# Review of a minibinder against an Embleya helicase

The target is a helicase from Embleya, possibly a single domain of it.

Target sequence: MPEGPKPKRTREQAWTIAVSAAAAYRARVGNLEVPRGHVETMVAFDGWPEDVRLGVWVTTTRSRRAKLSGQRIAELDVLGMRWT

Starting binder sequence: NNDDSPESIAKIKKTLIILVKALGKSLGPEVRDAGIALVKNSKSSKDLKRLVLIGVIVALNSMSKEEREKIYDFLEKNGMPSSENSKRLKAAQ

This is the structural model for those sequences.
Amino acid sequence: MPEGPKPKRTREQAWTIAVSAAAAYRARVGNLEVPRGHVETMVAFDGWPEDVRLGVWVTTTRSRRAKLSGQRIAELDVLGMRWT
Amino acid sequence: NNDDSPESIAKIKKTLIILVKALGKSLGPEVRDAGIALVKNSKSSKDLKRLVLIGVIVALNSMSKEEREKIYDFLEKNGMPSSENSKRLKAAQ
Repeated sequence: MPEGPKPKRTREQAWTIAVSAAAAYRARVGNLEVPRGHVETMVAFDGWPEDVRLGVWVTTTRSRRAKLSGQRIAELDVLGMRWT
Repeated sequence: NNDDSPESIAKIKKTLIILVKALGKSLGPEVRDAGIALVKNSKSSKDLKRLVLIGVIVALNSMSKEEREKIYDFLEKNGMPSSENSKRLKAAQ
């Protein structure tokens, strides 16, 4: 375990970590149909552990599609996000 | 320094396409091909650097615990310890 307080995450870093959790799930499971209660346990870019509430994140992000930038939508399209 | 020069963008794209192809074994050909297209269409070094970070995180988390430990050991031997490995080394002394 890294020592000291957990680093604060910027909004961009939080997006990066969440999308990385989605990608890791896709790599392991083969799709992005994440159960609502699923937590993806991962290690972030700086070595800190993260428990991403991926099921909630996917559902919330899907409902907020209209507020996402085109770049963010494209990143999720690559991973097979179902927008319907 | 956010460097959006054509040279900088081209270098990042080259590296990122290699990473996406390497990850294609675990992510599959559909994600690989879509990822390559996303990289090729990007015009921002900031966006490309973020995609590199995503790819690195995916690679680290697709590895077994033993494989990740080998990467941390390699970094340590080359004077580039992770924060976790650095703390373990200090505690062991």

All structures and binding effects described here are computed, not measured.

## 1. R50→H and N61→I

The predicted binding call for R50→H with N61→I is a large loss against the starting binder, our first reference. On binder helix 3, R50 forms salt bridges with target E12 and E75, while N61 rests against target M42 and hydrogen bonds to the V43 backbone. The variant cannot be placed reliably. Histidine is shorter and mostly neutral, and isoleucine's side chain cannot hydrogen bond, so either swap could be responsible.

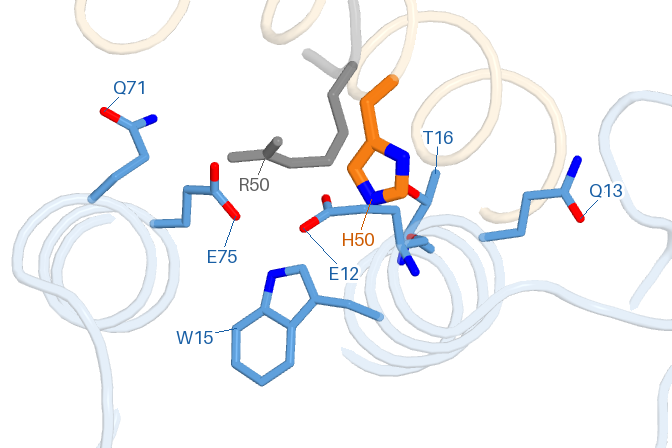
R50→H overlaid on the reference pose near target E12, Q13, W15, T16, Q71 and E75, with the old side chain gray, the new one orange and target residues blue. Only one of the repeated predictions is pictured each time, with dashes for its possible hydrogen bonds; the text counts only contacts that most of the models share.

## 2. R50→Y and N61→I

In this binder, R50→Y with N61→I is predicted to reduce binding sharply. Again no dependable pose emerges. Tyrosine reaches farther than histidine but offers no positive charge to the target's glutamates. Because both designs share N61→I, neither isolates the cost of losing R50.

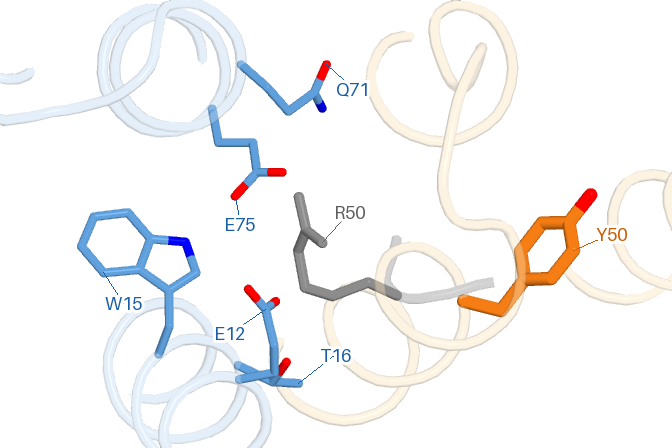
R50→Y overlaid on the reference pose near target E12, W15, T16, Q71 and E75.

## 3. V31→I and S83→F

V31→I with S83→F — predicted call: worse. On binder helix 2, isoleucine meets target R26 as valine does. On helix 5, S83 has no stable partner and phenylalanine only grazes target F45. Binder K46 also gains contact with target E12, so the contacts do not explain the loss.

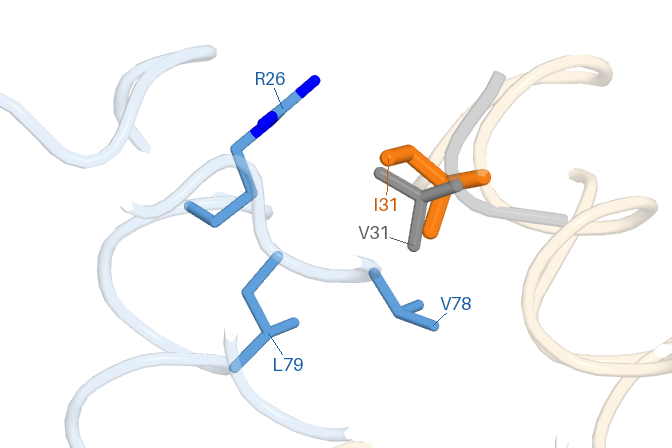
V31→I beside target R26, V78 and L79.

## 4. L27→Q and D47→T

The computed binding call for L27→Q with D47→T is a large loss. In the reference, L27 on helix 1 covers target A27, and D47 on helix 3 meets target Q71. The variant has no reliable pose. A polar amide plausibly suits alanine's methyl group less well than leucine does, though D47→T may contribute.

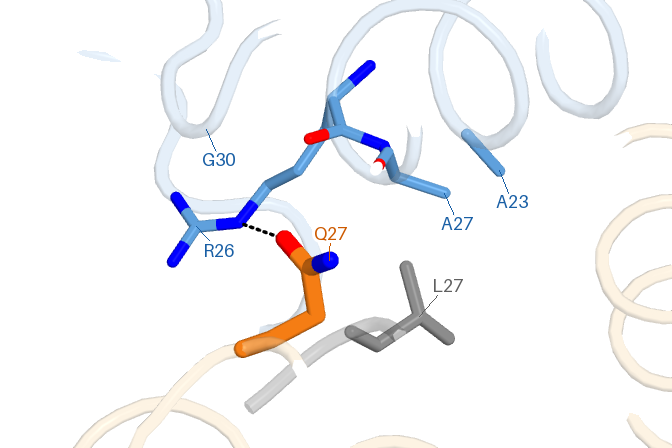
L27→Q beside target A23, R26, A27 and G30.

## 5. K87→H

In this binder, K87→H boosts predicted binding. The lysine on helix 5 only brushes target G4, and histidine holds no lasting target contact. The gain belongs to this lone swap, although the contacts give no reason for it. This design becomes the reference.

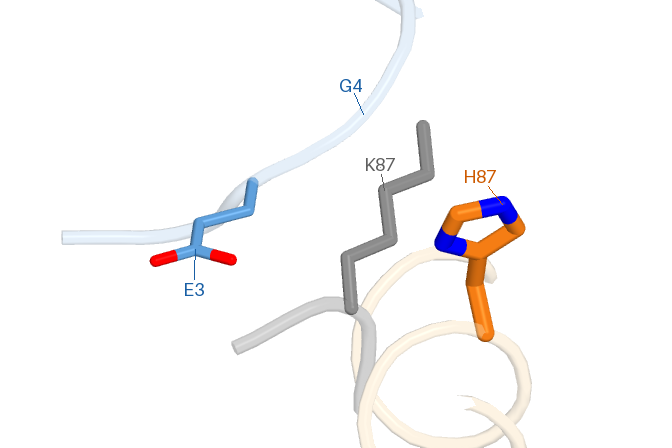
K87→H near target E3 and G4, with the old binder overlaid on the new pose.

## 6. E30→F and A34→G

E30→F with A34→G — modelled call: worse. Both lie on binder helix 2. E30 has no regular partner and phenylalanine only skims target R26, while glycine gives up most of A34's contact with target V78. Removing that methyl group may loosen both packing and helix, but the swaps are not tested separately.

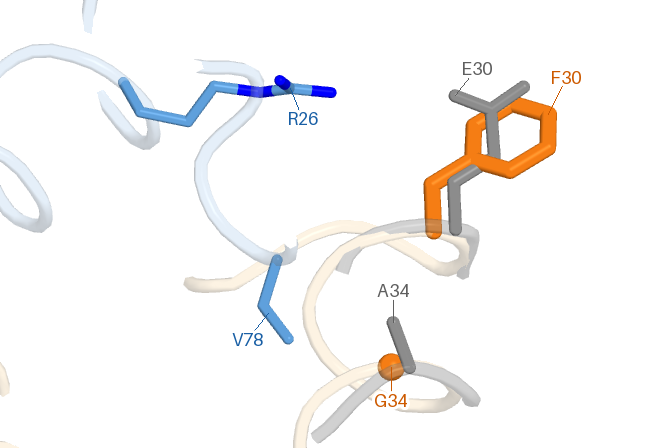
E30→F and A34→G beside target R26 and V78.

## 7. L60→H

The predicted binding call for L60→H against the target is a loss. Leucine on helix 3 lightly touches target A44 and F45; histidine finds no stable partner, and the pose shifts. Binder L27 replaces V31 against target R26, and binder R50 and V58 gain target W15 and A23, respectively. However, binder N61 loses both target M42 and its hydrogen bond to V43, which may outweigh those additions.

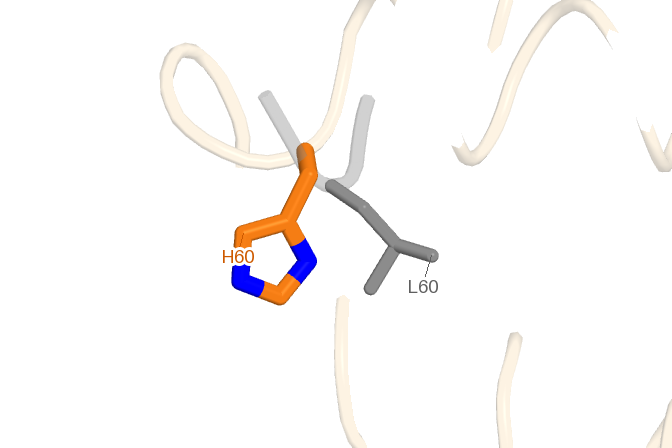
L60→H with the old binder overlaid on the new pose and no target residue close enough to draw.

## 8. L53→F and S82→N

In this binder, L53→F with S82→N is expected to reduce binding greatly. Position 53 on helix 3 keeps its contact with target F45, while loop position 82 loses a faint one with target D46. Target R26 passes from binder V31 to L27, and binder K46 and V58 pick up target E12 and A23. These modest changes leave so large a loss unexplained.

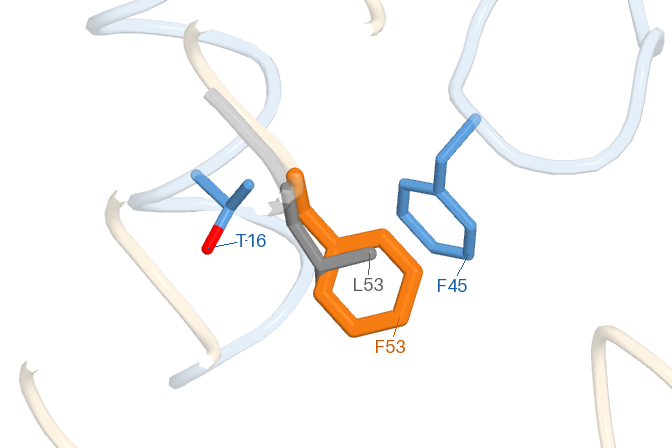
L53→F beside target T16 and F45.

## 9. S26→V and S62→T

S26→V with S62→T — predicted call: far better. On binder helix 1, valine turns a glancing contact with target A27 into close packing. On helix 3, threonine reaches target A24, where serine has no steady partner. Binder L27 also gains target A23, and binder L60 gains target V43.

Both swaps add nonpolar bulk opposite alanines, whose small side chains probably leave room for it. Their individual shares are unknown, and both enter the reference.

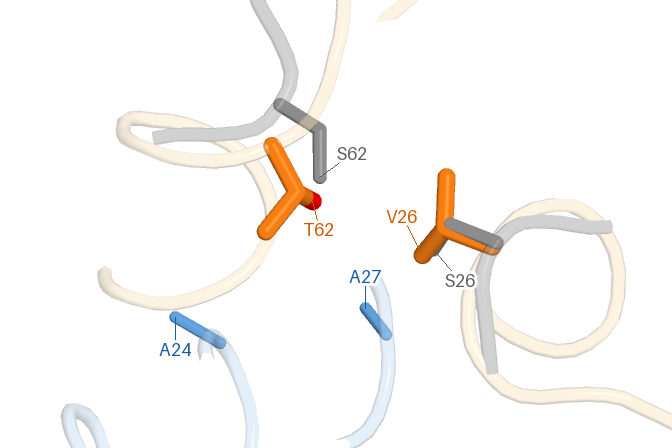
S62→T and S26→V beside target A24 and A27.

## 10. L60→H and P81→L

The computed binding call for L60→H with P81→L is a gain. Histidine keeps leucine's contact with target V43, and loop position 81 stays off the interface. Binder I54 gains target S20 and binder I57 gains target M42 and A44, while binder L27 and L53 lose target A23 and T16.

L60→H alone is unfavorable in design 7, so the difference may come from P81→L or from the V26 and T62 now present. Both new swaps are carried into the reference.

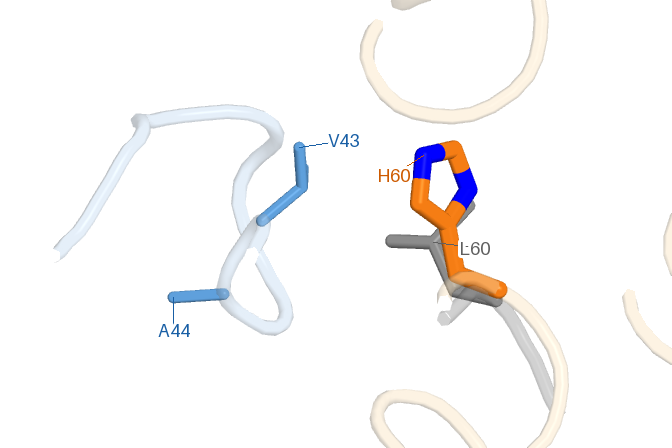
L60→H beside target V43 and A44.

## 11. G35→L and I57→S

In this binder, G35→L with I57→S leaves predicted binding about the same. On helix 3, serine trades I57's packing against target S20, M42, A44 and F45 for a hydrogen bond to the F45 backbone. On helix 2, leucine settles against target V78, which glycine hardly reaches.

Binder R88 gains target P2, G47 and a hydrogen bond to the D46 backbone, while binder V26, L38 and I54 lose some packing. Gains and losses may cancel, and the reference stands.

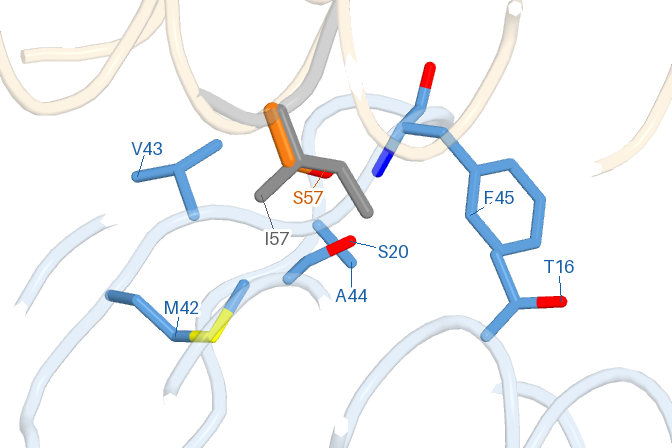
I57→S beside target T16, S20, M42, V43, A44 and F45.

## 12. I57→M and L75→I

I57→M with L75→I — modelled call: little difference. Methionine keeps target S20, A44 and F45 and exchanges M42 for T16 and I17, suggesting that a flexible nonpolar chain can fill much the same space. Position 75 on binder helix 4 remains off the interface. Binder R50 shifts its packing from target T16 to E12, and binder D47 comes near that glutamate's like charge. Neither swap is kept.

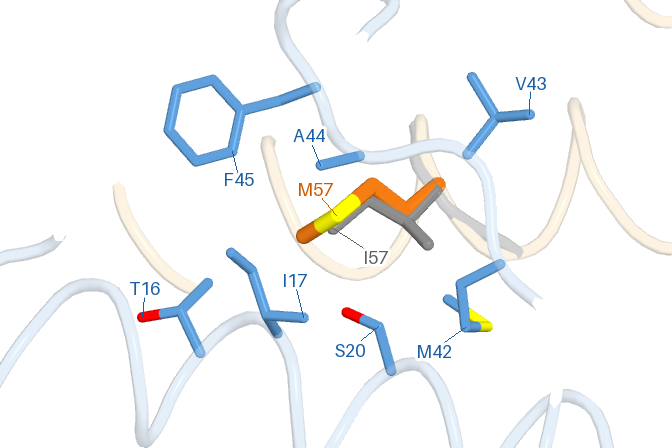
I57→M beside target T16, I17, S20, M42, V43, A44 and F45.

## 13. L53→R

The predicted binding call for L53→R against the target is essentially no change. Arginine lies against target F45 as leucine does, perhaps through the nonpolar stretch of its side chain. Binder V26 loses target A27 without evident cost. The reference keeps leucine.

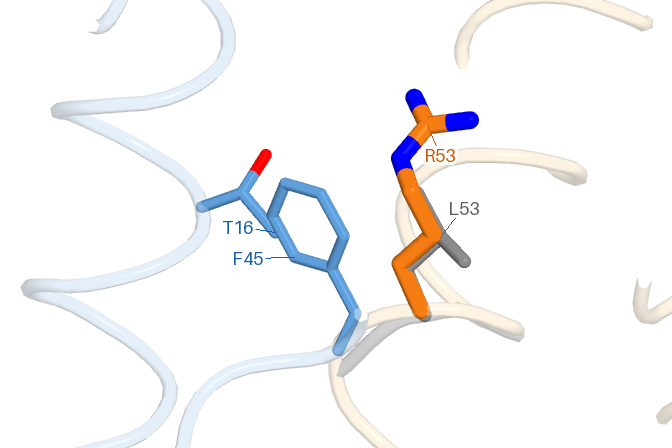
L53→R beside target T16 and F45.

## 14. D47→G and N85→Y

In this binder, D47→G with N85→Y does not appreciably alter computed binding. Glycine retains only a trace of the contact with target Q71, while tyrosine on helix 5 keeps target D46 and adds F45. Binder R50 approaches the like charge of target R72, and binder V26 and I54 lose target A27 and T16. The added aromatic contact may offset these costs. Neither swap is kept.

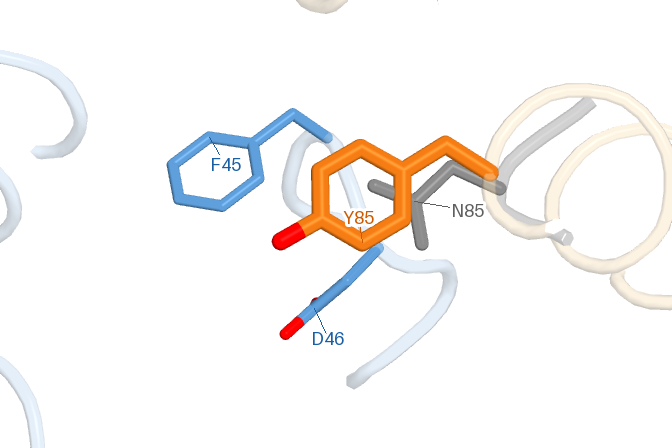
N85→Y beside target F45 and D46.

## 15. E30→I and D47→E

E30→I with D47→E — predicted call: no clear difference. Binder position 30 still has no stable partner, and glutamate preserves both aspartate's charge and its contact with target Q71. That fits a neutral result, and the reference stands.

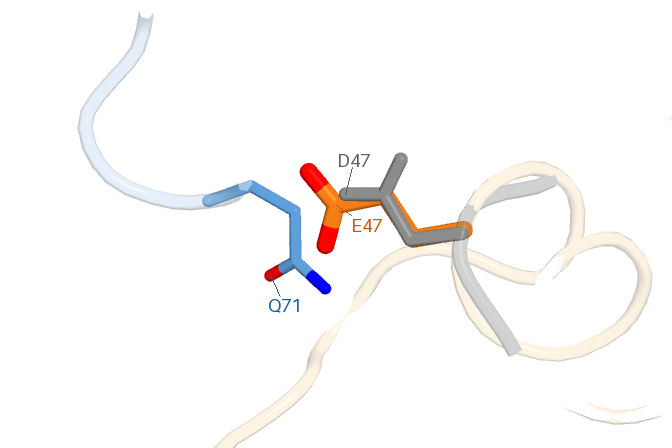
D47→E beside target Q71.

## 16. I57→L and N61→F

The modelled binding call for I57→L with N61→F is a large loss. Leucine keeps target S20 and A44 but loses M42 and F45. Phenylalanine lies against target M42 and V43 but cannot supply asparagine's hydrogen bond. Binder V26, V31 and I54 also lose packing, suggesting that the altered shapes on helix 3 disturb the wider fit.

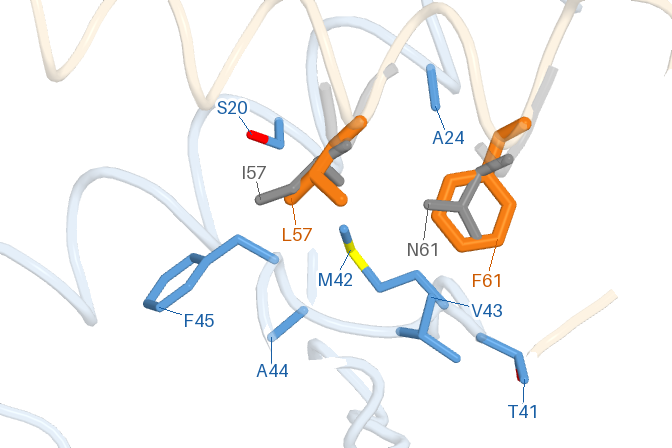
I57→L and N61→F beside target S20, A24, T41, M42, V43, A44 and F45.

## 17. V31→A and N61→L

In this binder, V31→A with N61→L reduces predicted binding. Valine sits firmly against target R26, whereas alanine only grazes R26 and V78. Leucine meets target A24 and M42 without the hydrogen bond to V43, and binder T62 loses target A24 and A27. The missing bond and the thinner packing are both plausible causes.

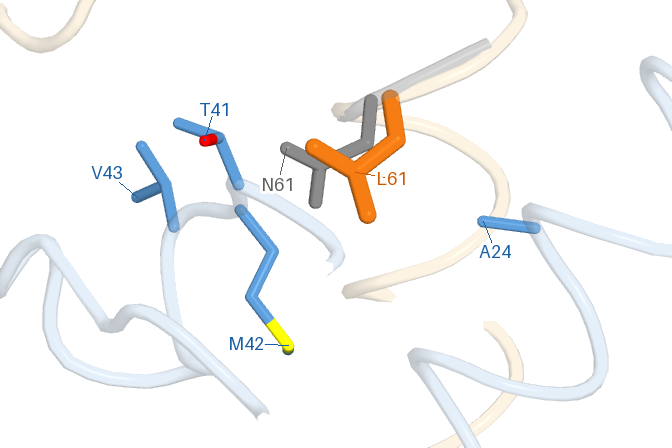
N61→L beside target A24, T41, M42 and V43.

## 18. L38→F and N85→E

L38→F with N85→E — computed call: worse. On binder helix 2, phenylalanine keeps target E75 and V78 and adds Q71 and A74, but binder L51, L53 and I54 lose target E75, F45 and T16, respectively. Glutamate loses N85's contact with target D46. The ring may crowd helix 3 away, or the two acids may repel.

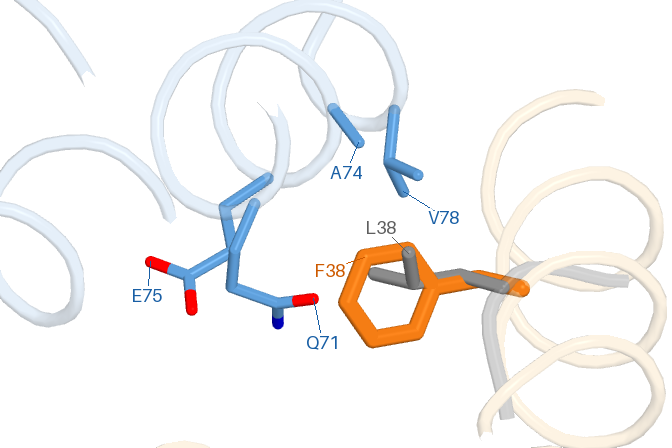
L38→F beside target Q71, A74, E75 and V78.

## 19. A34→T and N85→R

The predicted binding call for A34→T with N85→R is roughly no change. Threonine touches target V78 more lightly than alanine does, and position 85 moves from target D46 to F45. Arginine forms no salt bridge with that aspartate, which may be why its charge brings no evident benefit. Neither swap is kept.

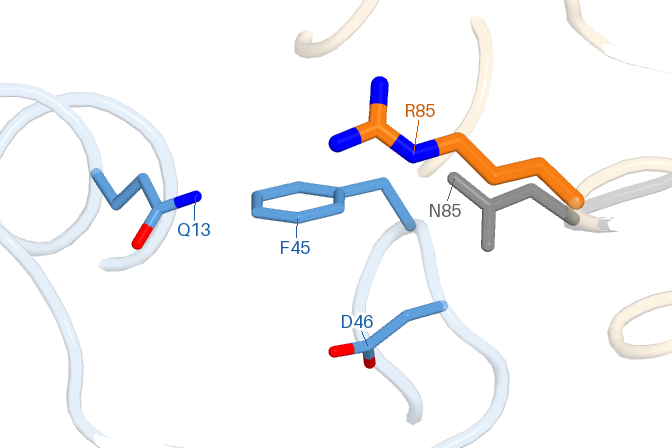
N85→R beside target Q13, F45 and D46.

## The final reference

Design 10 ranks best overall, with predicted binding far better than the start's and a confidently modelled interface. It carries S26→V, L60→H, S62→T, P81→L and K87→H.

Final binder sequence: NNDDSPESIAKIKKTLIILVKALGKVLGPEVRDAGIALVKNSKSSKDLKRLVLIGVIVAHNTMSKEEREKIYDFLEKNGMLSSENSHRLKAAQ

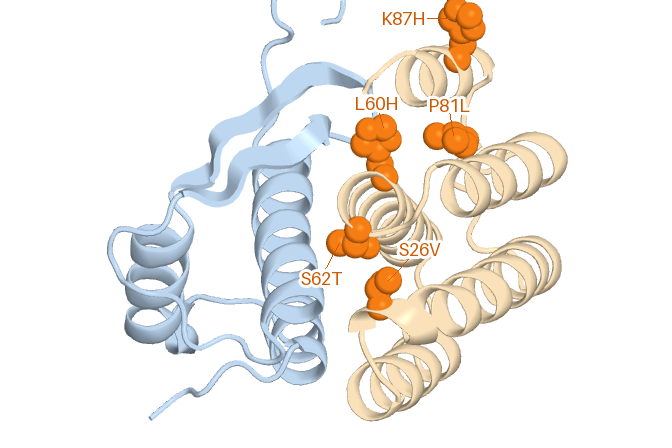
The whole final complex, with the target pale blue, the binder pale orange and side chains that differ from the start as orange spheres.

## What this target wants from a binder

The predictions favor a nonpolar face on binder helix 3 held between polar anchors. Binder I54, I57 and V58 cover target T16, V19, S20, A23, M42, A44 and F45. At one end, a long cation at binder position 50 pairs with target E12 and E75. At the other, asparagine at binder position 61 bonds to the target's V43 backbone. Every design replacing either anchor ranks lower, though each includes a second swap.

Around that face, the models prefer modest, largely nonpolar side chains: binder V26, L27 and T62 over the patch formed by target A24 and A27, binder V31 against target R26, and binder A34 and L38 against target V78. Binder H60, L81 and H87 are worth retaining, although their roles are unclear and H60 fares well only in combination. Binder positions 47, 53, 57 and 85 each accept some alternatives without predicted gain.

Beyond preserving the anchors, the predictions argue against a polar residue at binder position 27, smaller residues at 31 or 34, phenylalanine at 38 or 53, and an acid at 85 facing target D46. These cautions all rest on paired swaps, so each is provisional.